User: The target is chemosensory protein 12 from Papilionoidea: MVFLSLVLAMLIPTALSYDAAYDKVDANKVLADDALFRSYVDCFLDRKPCTADFSEEFKKILPEVIKEACAKCSEPQKKNVRKIVKALYEKYPDDAIKFADKYDPKRDYESAFAAFVAEE

The starting design is a nanobody: DVQLVESGGGLVQPGGSLRLSCAASGFTSPAFYMGWFRQAPGKEREFIGTIDVFGTTTWYAVSEKGRFTISRDNSKNTLYLQMNSLRPEDTAVYYCARVFRTSSDIIEDYWGQGTLVTVSS

Backbone model:
């Protein structure tokens, strides 16, 4: 069945990682600019409009990133997420709690996510 | 087996210092927060403070600020409570706990067995 074989070949799964364009947001620049970092946090917590680069897109994937401990993140994206989360806890510790209240209110994912972010 | 084991309690004179330790073992995943609590005889268990998974940010009950310091050593899976300028009202059983924090609550997941601190002349 040549036709069926060709159809099955065209159903090859796409990559399961998030859009590589998101890597263009430089995590180091975001963390060096407190106003920019604050703008992302306020967007994700629904305090202010999402105006920074890819902030709407990041907000849409955040529930899945937290639920799955970044399972669909590329290796560069995983490193960026760990760096950002560590900075959130350091610079805005009360907002880190509010973040968990919004995105993981029952703390169902906290242990697995903590293991992920504690990795180097 | 999951265990939290406190140590370092004992008898100390007013004005003295003690460092308590809490050894954690058997956990498959960390929690973002560990905490210290105490229970004086005839009183409810009282919150002292928490520390995050990174060891960088601590929260203290307002009444304890300045006298008590929480730290952790992740290489030893050990949580510490440094207590200075101890007073007789600090006499209590001291507990460590693995906790979750919300905007309104601290929810305790696992408790240690406690270590007794007695502050008396």
């Amino acid at each position: 069945m040549v036709f069926l074989s060709l159809v099955l070949a065209m159903l090859i799964p796409t990559a399961l990682s998030y859009d590589a364009a998101y890597d263009k947001v430089d995590a180091n620049k975001v963390l060096a600019d407190d106003a920019l970092f604050r703008s992302y946090v306020d967007c994700f917590l629904d305090r202010k409009p999402c105006t920074a680069d890819f902030s709407e897109e990041f907000k849409k994937i955040l529930p899945e990133v937290i639920k799955e401990a970044c399972a669909k993140c590329s290796e560069p994206q995983k490193k960026n997420v760990r760096k950002i989360v560590k900075a959130l806890y350091e610079k805005y510790p009360d907002d880190a709690i509010k973040f968990a209240d919004k995105y993981d209110p029952k703390r169902d994912y906290e242990s697995a996510f903590a293991a992920f972010v504690a990795e180097e | 087996d999951v265990q939290l084991v406190e140590s370092g309690g004992g008898l100390v004179q007013p004005g003295g210092s003690l460092r308590l330790s809490c050894a954690a073992s058997g956990f498959t995943s960390p929690a973002f927060y560990m905490g210290w609590f105490r229970q004086a005889p005839g009183k409810e268990r009282e919150f002292i403070g928490t520390i995050d998974v990174f060891g960088t940010t601590t929260w203290y009950a307002v009444s304890e600020k300045g006298r008590f310091t929480i730290s952790r050593d992740n290489s030893k899976n050990t949580l510490y409570l440094q207590m200075n300028s101890l007073r007789p009202e600090d006499t209590a059983v001291y507990y460590c706990a693995r906790v979750f924090r919300t905007s309104s609550d601290i929810i305790e997941d696992y408790w240690g067995q406690g270590t007794l601190v007695t502050v008396s002349s």

How does it sit on the target?

Advisor: Every structure and outcome here is a computed prediction, not a measurement. Residues are numbered sequentially along each chain.

The nanobody covers a mostly helical patch. In CDR1, F32 lies against target Y89, E110, F113, A114 and V117, while S29 meets target S111 and P30 meets target A114 and A115.

In CDR2, D52 touches target Y89, and F54 rests on target K86, Y89 and V117. Binder T57 hydrogen-bonds to the target's Y89 backbone and, like binder W59, touches target P93.

In CDR3, F100, R101 and T102 gather around the target's loop residue R107. Binder F100 also reaches target E110, R101 touches target I97, and S103 hydrogen-bonds to target D101.

User: Taking that as the parent sequence, what do the binder edits F32N and W59M do?

Advisor: This mutant is a far poorer predicted binder. It has no reliable placement, so its contacts are unknown. A small amide probably cannot replace the broad nonpolar surface of F32, though losing the W59 ring from target P93 may also matter.

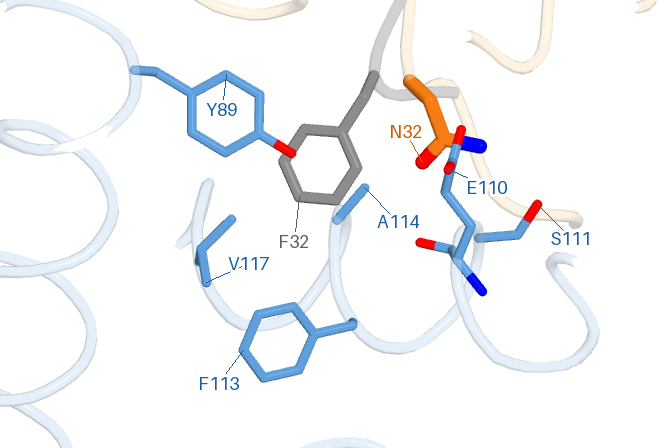
F32N overlaid on the parent pose, with the old side chain gray, the new one orange, and target residues including Y89 and F113 blue. Dashes in these pictures mark polar contacts in a single prediction; some don't hold up in repeat predictions, and the text doesn't count them.

User: What about F32H with F54Y?

Advisor: The pair comes out far behind in the prediction, with no dependable pose. Both rings become more polar, which may suit the surface around target Y89 and V117 poorly, but their effects cannot be separated.

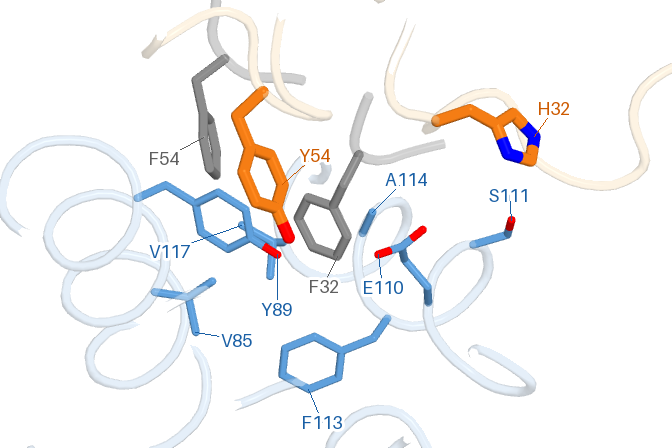
F32H and F54Y beside target Y89, F113 and V117.

User: And A31S?

Advisor: It is predicted to be harmless but no real gain, so the parent sequence stays. A31 only grazes target A114, whereas the serine hydrogen-bonds to target E110. Binder F32 adds a backbone hydrogen bond to that glutamate and a contact with target V85. Extra contacts need not make a better design.

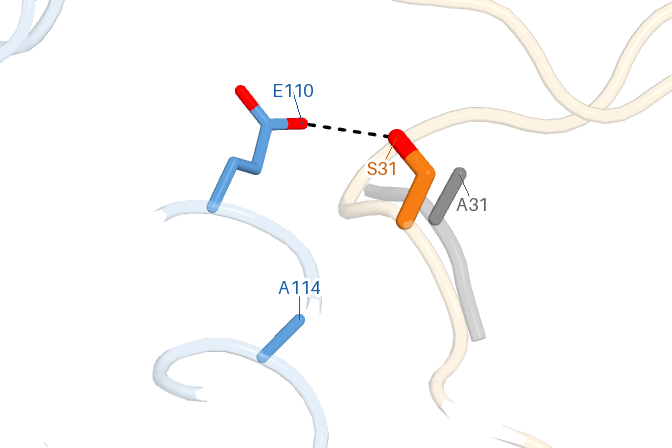
A31S with target E110 and A114.

User: What if A31S is paired with T57N?

Advisor: This mutant scores above the parent sequence and replaces it. N57 keeps threonine's contacts and adds a hydrogen bond to the backbone of target E90. S31 rests against target E110, F32 makes the same gains as before, and the P30 backbone bonds to target S111 as S29 eases away. Since A31S alone is neutral, the longer reach of the N57 amide probably supplies the benefit.

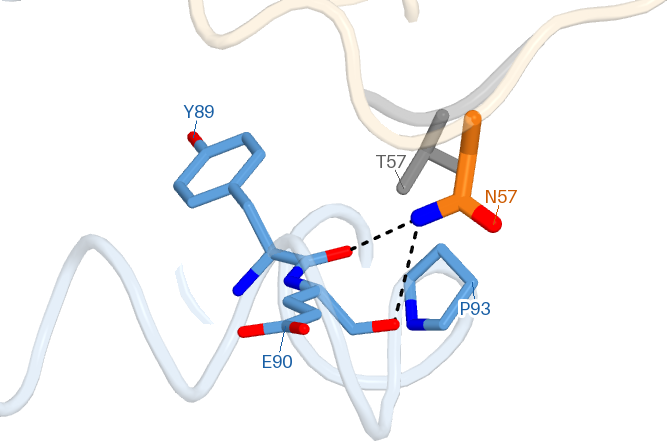
T57N with target Y89, E90 and P93.

User: How do S29A, M34K and R101L fare?

Advisor: They come out ahead in the prediction, and all are carried forward. Like arginine, L101 touches target I97 and bonds through its backbone to target R107. A29 gives up a faint touch on target S111, and position 34 has no steady contact either way. The S31 contact and F32 backbone bond with target E110 disappear. Leucine may suit the nonpolar I97 better, but no edit is isolated.

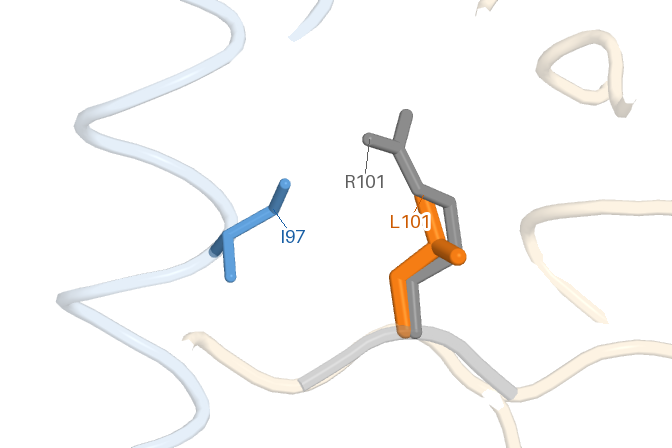
R101L with target I97.

User: What does T28A do?

Advisor: It scores level with the parent sequence and is not kept. Neither side chain steadily engages the target.

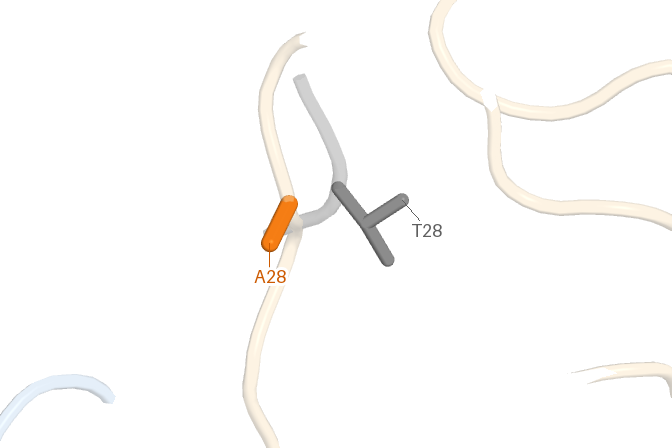
T28A, with no target residue close enough to draw.

User: And P30V?

Advisor: It is predicted to be very harmful. Valine keeps the backbone bond to target S111 and the contact with A115, and adds target A114, so the contacts do not explain the drop.

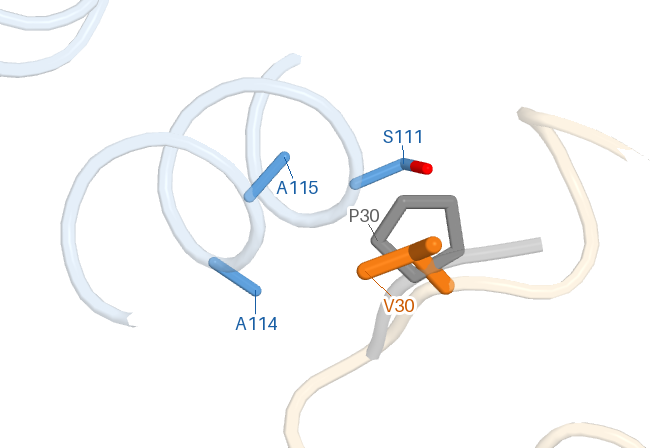
P30V with target S111, A114 and A115.

User: What happens with F32M, D52W and S103K?

Advisor: The mutant scores far below the parent sequence. M32 misses target V85 and V117, which phenylalanine reaches, and K103 retains only the backbone bond to target D101. Where D52 only brushes target Y89, W52 spreads over K86, Y89 and E90, while binder F54 trades target K86 and Y89 for A118. The tryptophan may crowd its neighbour, though any of these edits could contribute.

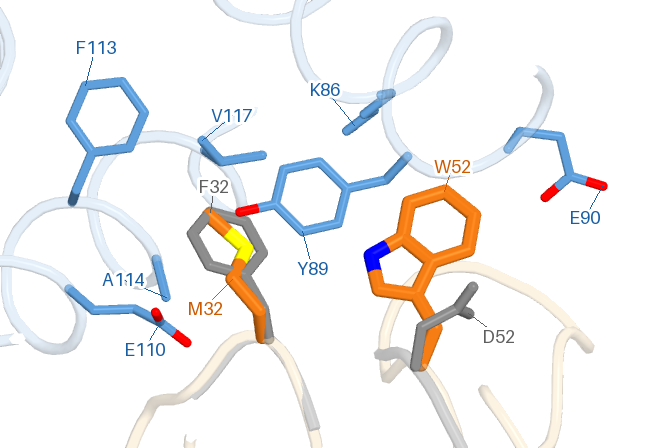
F32M and D52W with target residues including K86, Y89, E90 and F113.

User: How about D105G?

Advisor: The prediction is essentially unchanged, and the parent sequence stands. This CDR3 position makes no lasting target contact before or after.

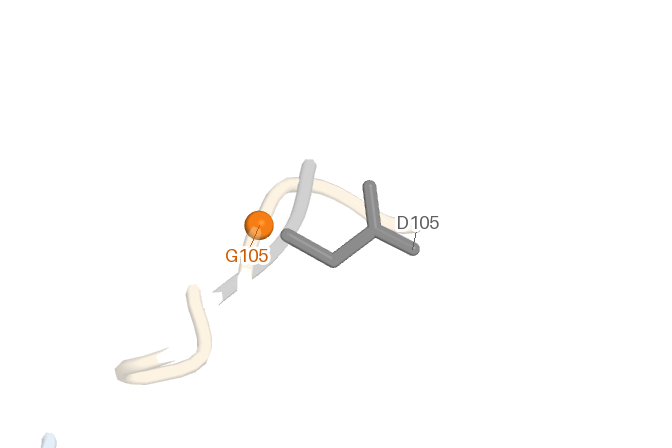
D105G, with no target residue near enough to show.

User: What about F100D with T102K?

Advisor: That gives a much poorer predicted binder, with no trustworthy pose. Both original residues lie against target R107, and F100 also meets target E110. Charge repulsion is a plausible cause, since aspartate would sit near that glutamate and lysine near that arginine. Losing the ring may also count.

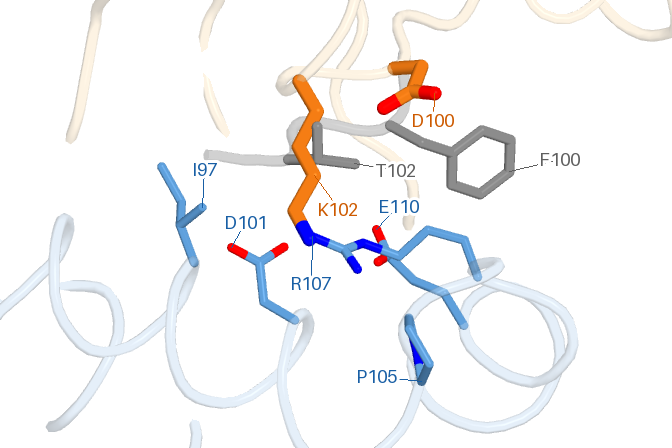
F100D and T102K overlaid on the parent pose, near target D101, R107 and E110.

User: And F32K with Y33F?

Advisor: These fall far behind in the prediction, and the pose shifts. K32 touches only target S111, abandoning the whole F32 site, and F33 lacks the tyrosine's contact with target Y89. Binder P30, F54 and W59 lose interactions too. New ones, including a salt bridge from binder K34 to target E110, do not compensate. A charge is probably unwelcome in the largely nonpolar F32 site.

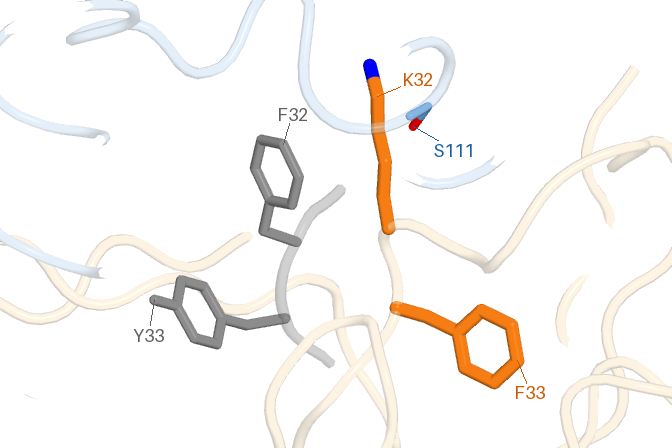
F32K and Y33F with target S111, the parent binder overlaid on the mutant's pose.

User: What do L101F, T102G and S103N do together?

Advisor: They are predicted to be highly harmful, leaving the binder's placement uncertain. The original stretch holds target I97, R107 and D101. Bulkier side chains flanking a flexible glycine may disturb that fit.

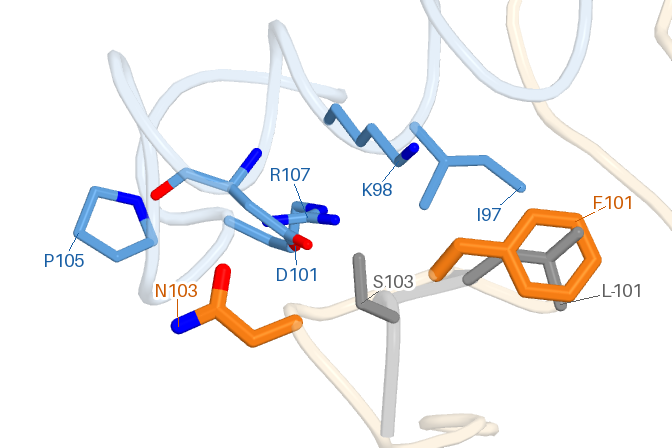
L101F and S103N overlaid on the parent pose, near target I97, D101 and R107.

User: How does F32Y fare alone?

Advisor: It scores far below the parent sequence. Tyrosine keeps target Y89, E110 and A114 but loses V85, F113 and V117, and binder P30 loses its bond to target S111. Only a hydroxyl is added, which suggests a snug site with little tolerance for extra size or polarity.

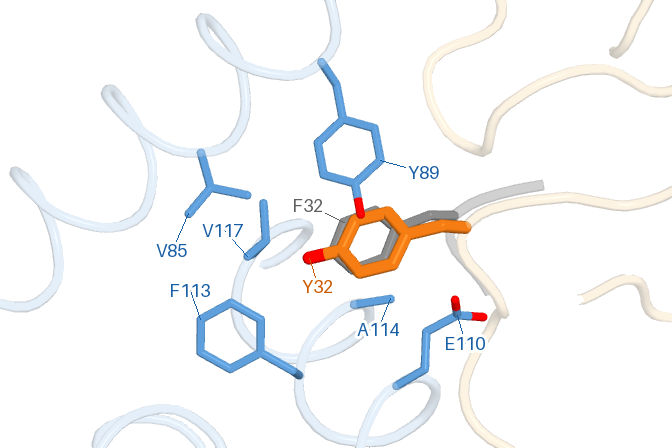
F32Y with target residues including V85, Y89, F113 and V117.

User: What about P30V combined with V53I and I107Y?

Advisor: The combination is predicted to be harmless, though no improvement, and is not kept. V30 makes the same contacts as it does alone. I53 newly skims target A114 and A118, binder position 107 still has no steady contact, and the F32 backbone bond to target E110 returns. The companion edits apparently offset P30V, so the need for proline depends on context.

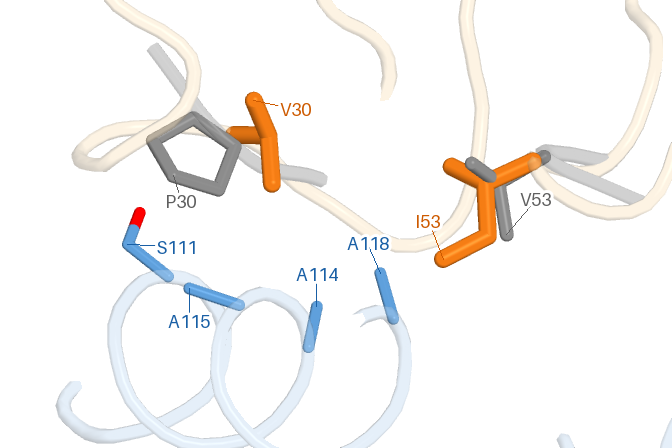
P30V and V53I with target S111, A114, A115 and A118.

User: And E108A?

Advisor: This mutant is a better predicted binder and becomes the parent sequence. Neither residue steadily touches the target, but binder F32 regains its backbone bond to target E110. The effect may be indirect, through loop shape or charge, since that bond also appears in mutants that bring no gain.

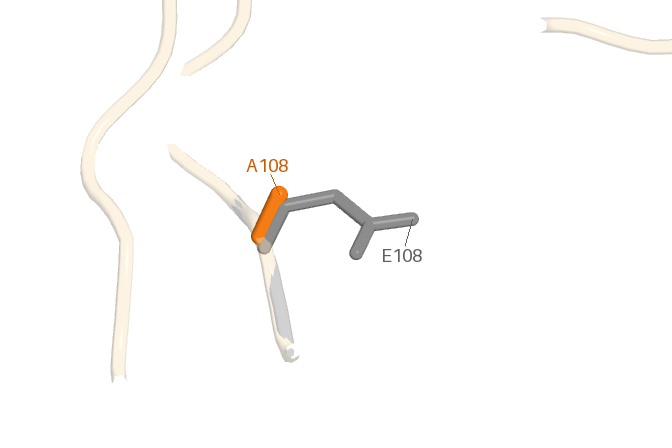
E108A, with no target residue within drawing range.

User: How do F54D and L101A fare?

Advisor: The pair comes out far behind in the prediction, so the parent sequence stays. The mutant's pose is too uncertain to give contacts. In the parent, F54 rests on target K86, Y89 and V117, and L101 on target I97. A charged aspartate and a short alanine probably cannot replace that largely nonpolar packing, though neither edit is isolated.

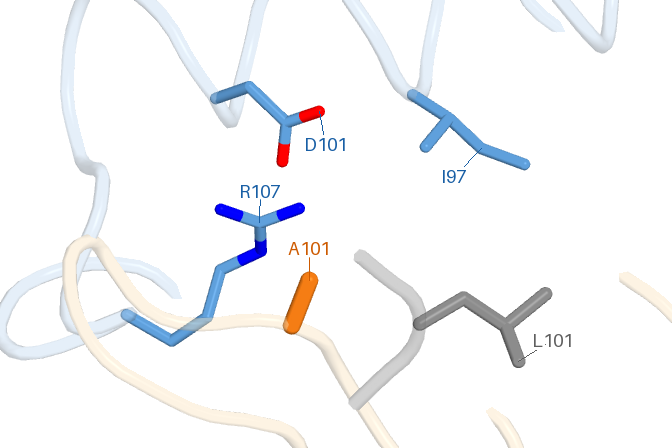
L101A overlaid on the parent pose, near target I97, D101 and R107.

User: Which design is best overall?

Advisor: The one carrying S29A, A31S, M34K, T57N, R101L and E108A: DVQLVESGGGLVQPGGSLRLSCAASGFTAPSFYKGWFRQAPGKEREFIGTIDVFGTNTWYAVSEKGRFTISRDNSKNTLYLQMNSLRPEDTAVYYCARVFLTSSDIIADYWGQGTLVTVSS

It comes out far ahead of the starting design in the prediction, with a confidently modelled interface.

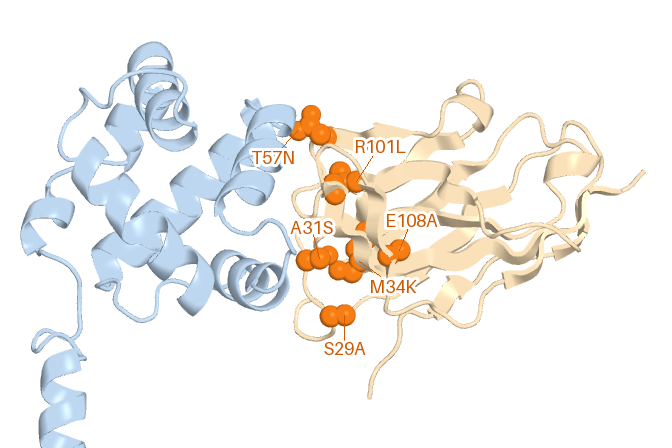
The final complex, with the target pale blue, the binder pale orange and side chains that differ from the start as orange spheres.

User: What does this target want from a binder?

Advisor: The predictions favor phenylalanine at binder position 32, reaching target V85, Y89, F113 and V117, with binder Y33 and F54 also against target Y89. Nearby, they favor asparagine at 57 to bond with the target backbone, while W59 covers target P93. Proline is the safer choice at 30.

In CDR3, the favored arrangement has F100 and T102 against target R107, leucine at 101 against target I97, and a small hydrogen-bonding serine at 103 for target D101, although these positions only change in groups. Away from the contacts, alanine is preferred to glutamate at 108.

Above all, the predictions argue against replacing F32, even with tyrosine. More tentatively, they discourage polar replacements for F54, great bulk at 52, and new charges at 100, 102 or 103.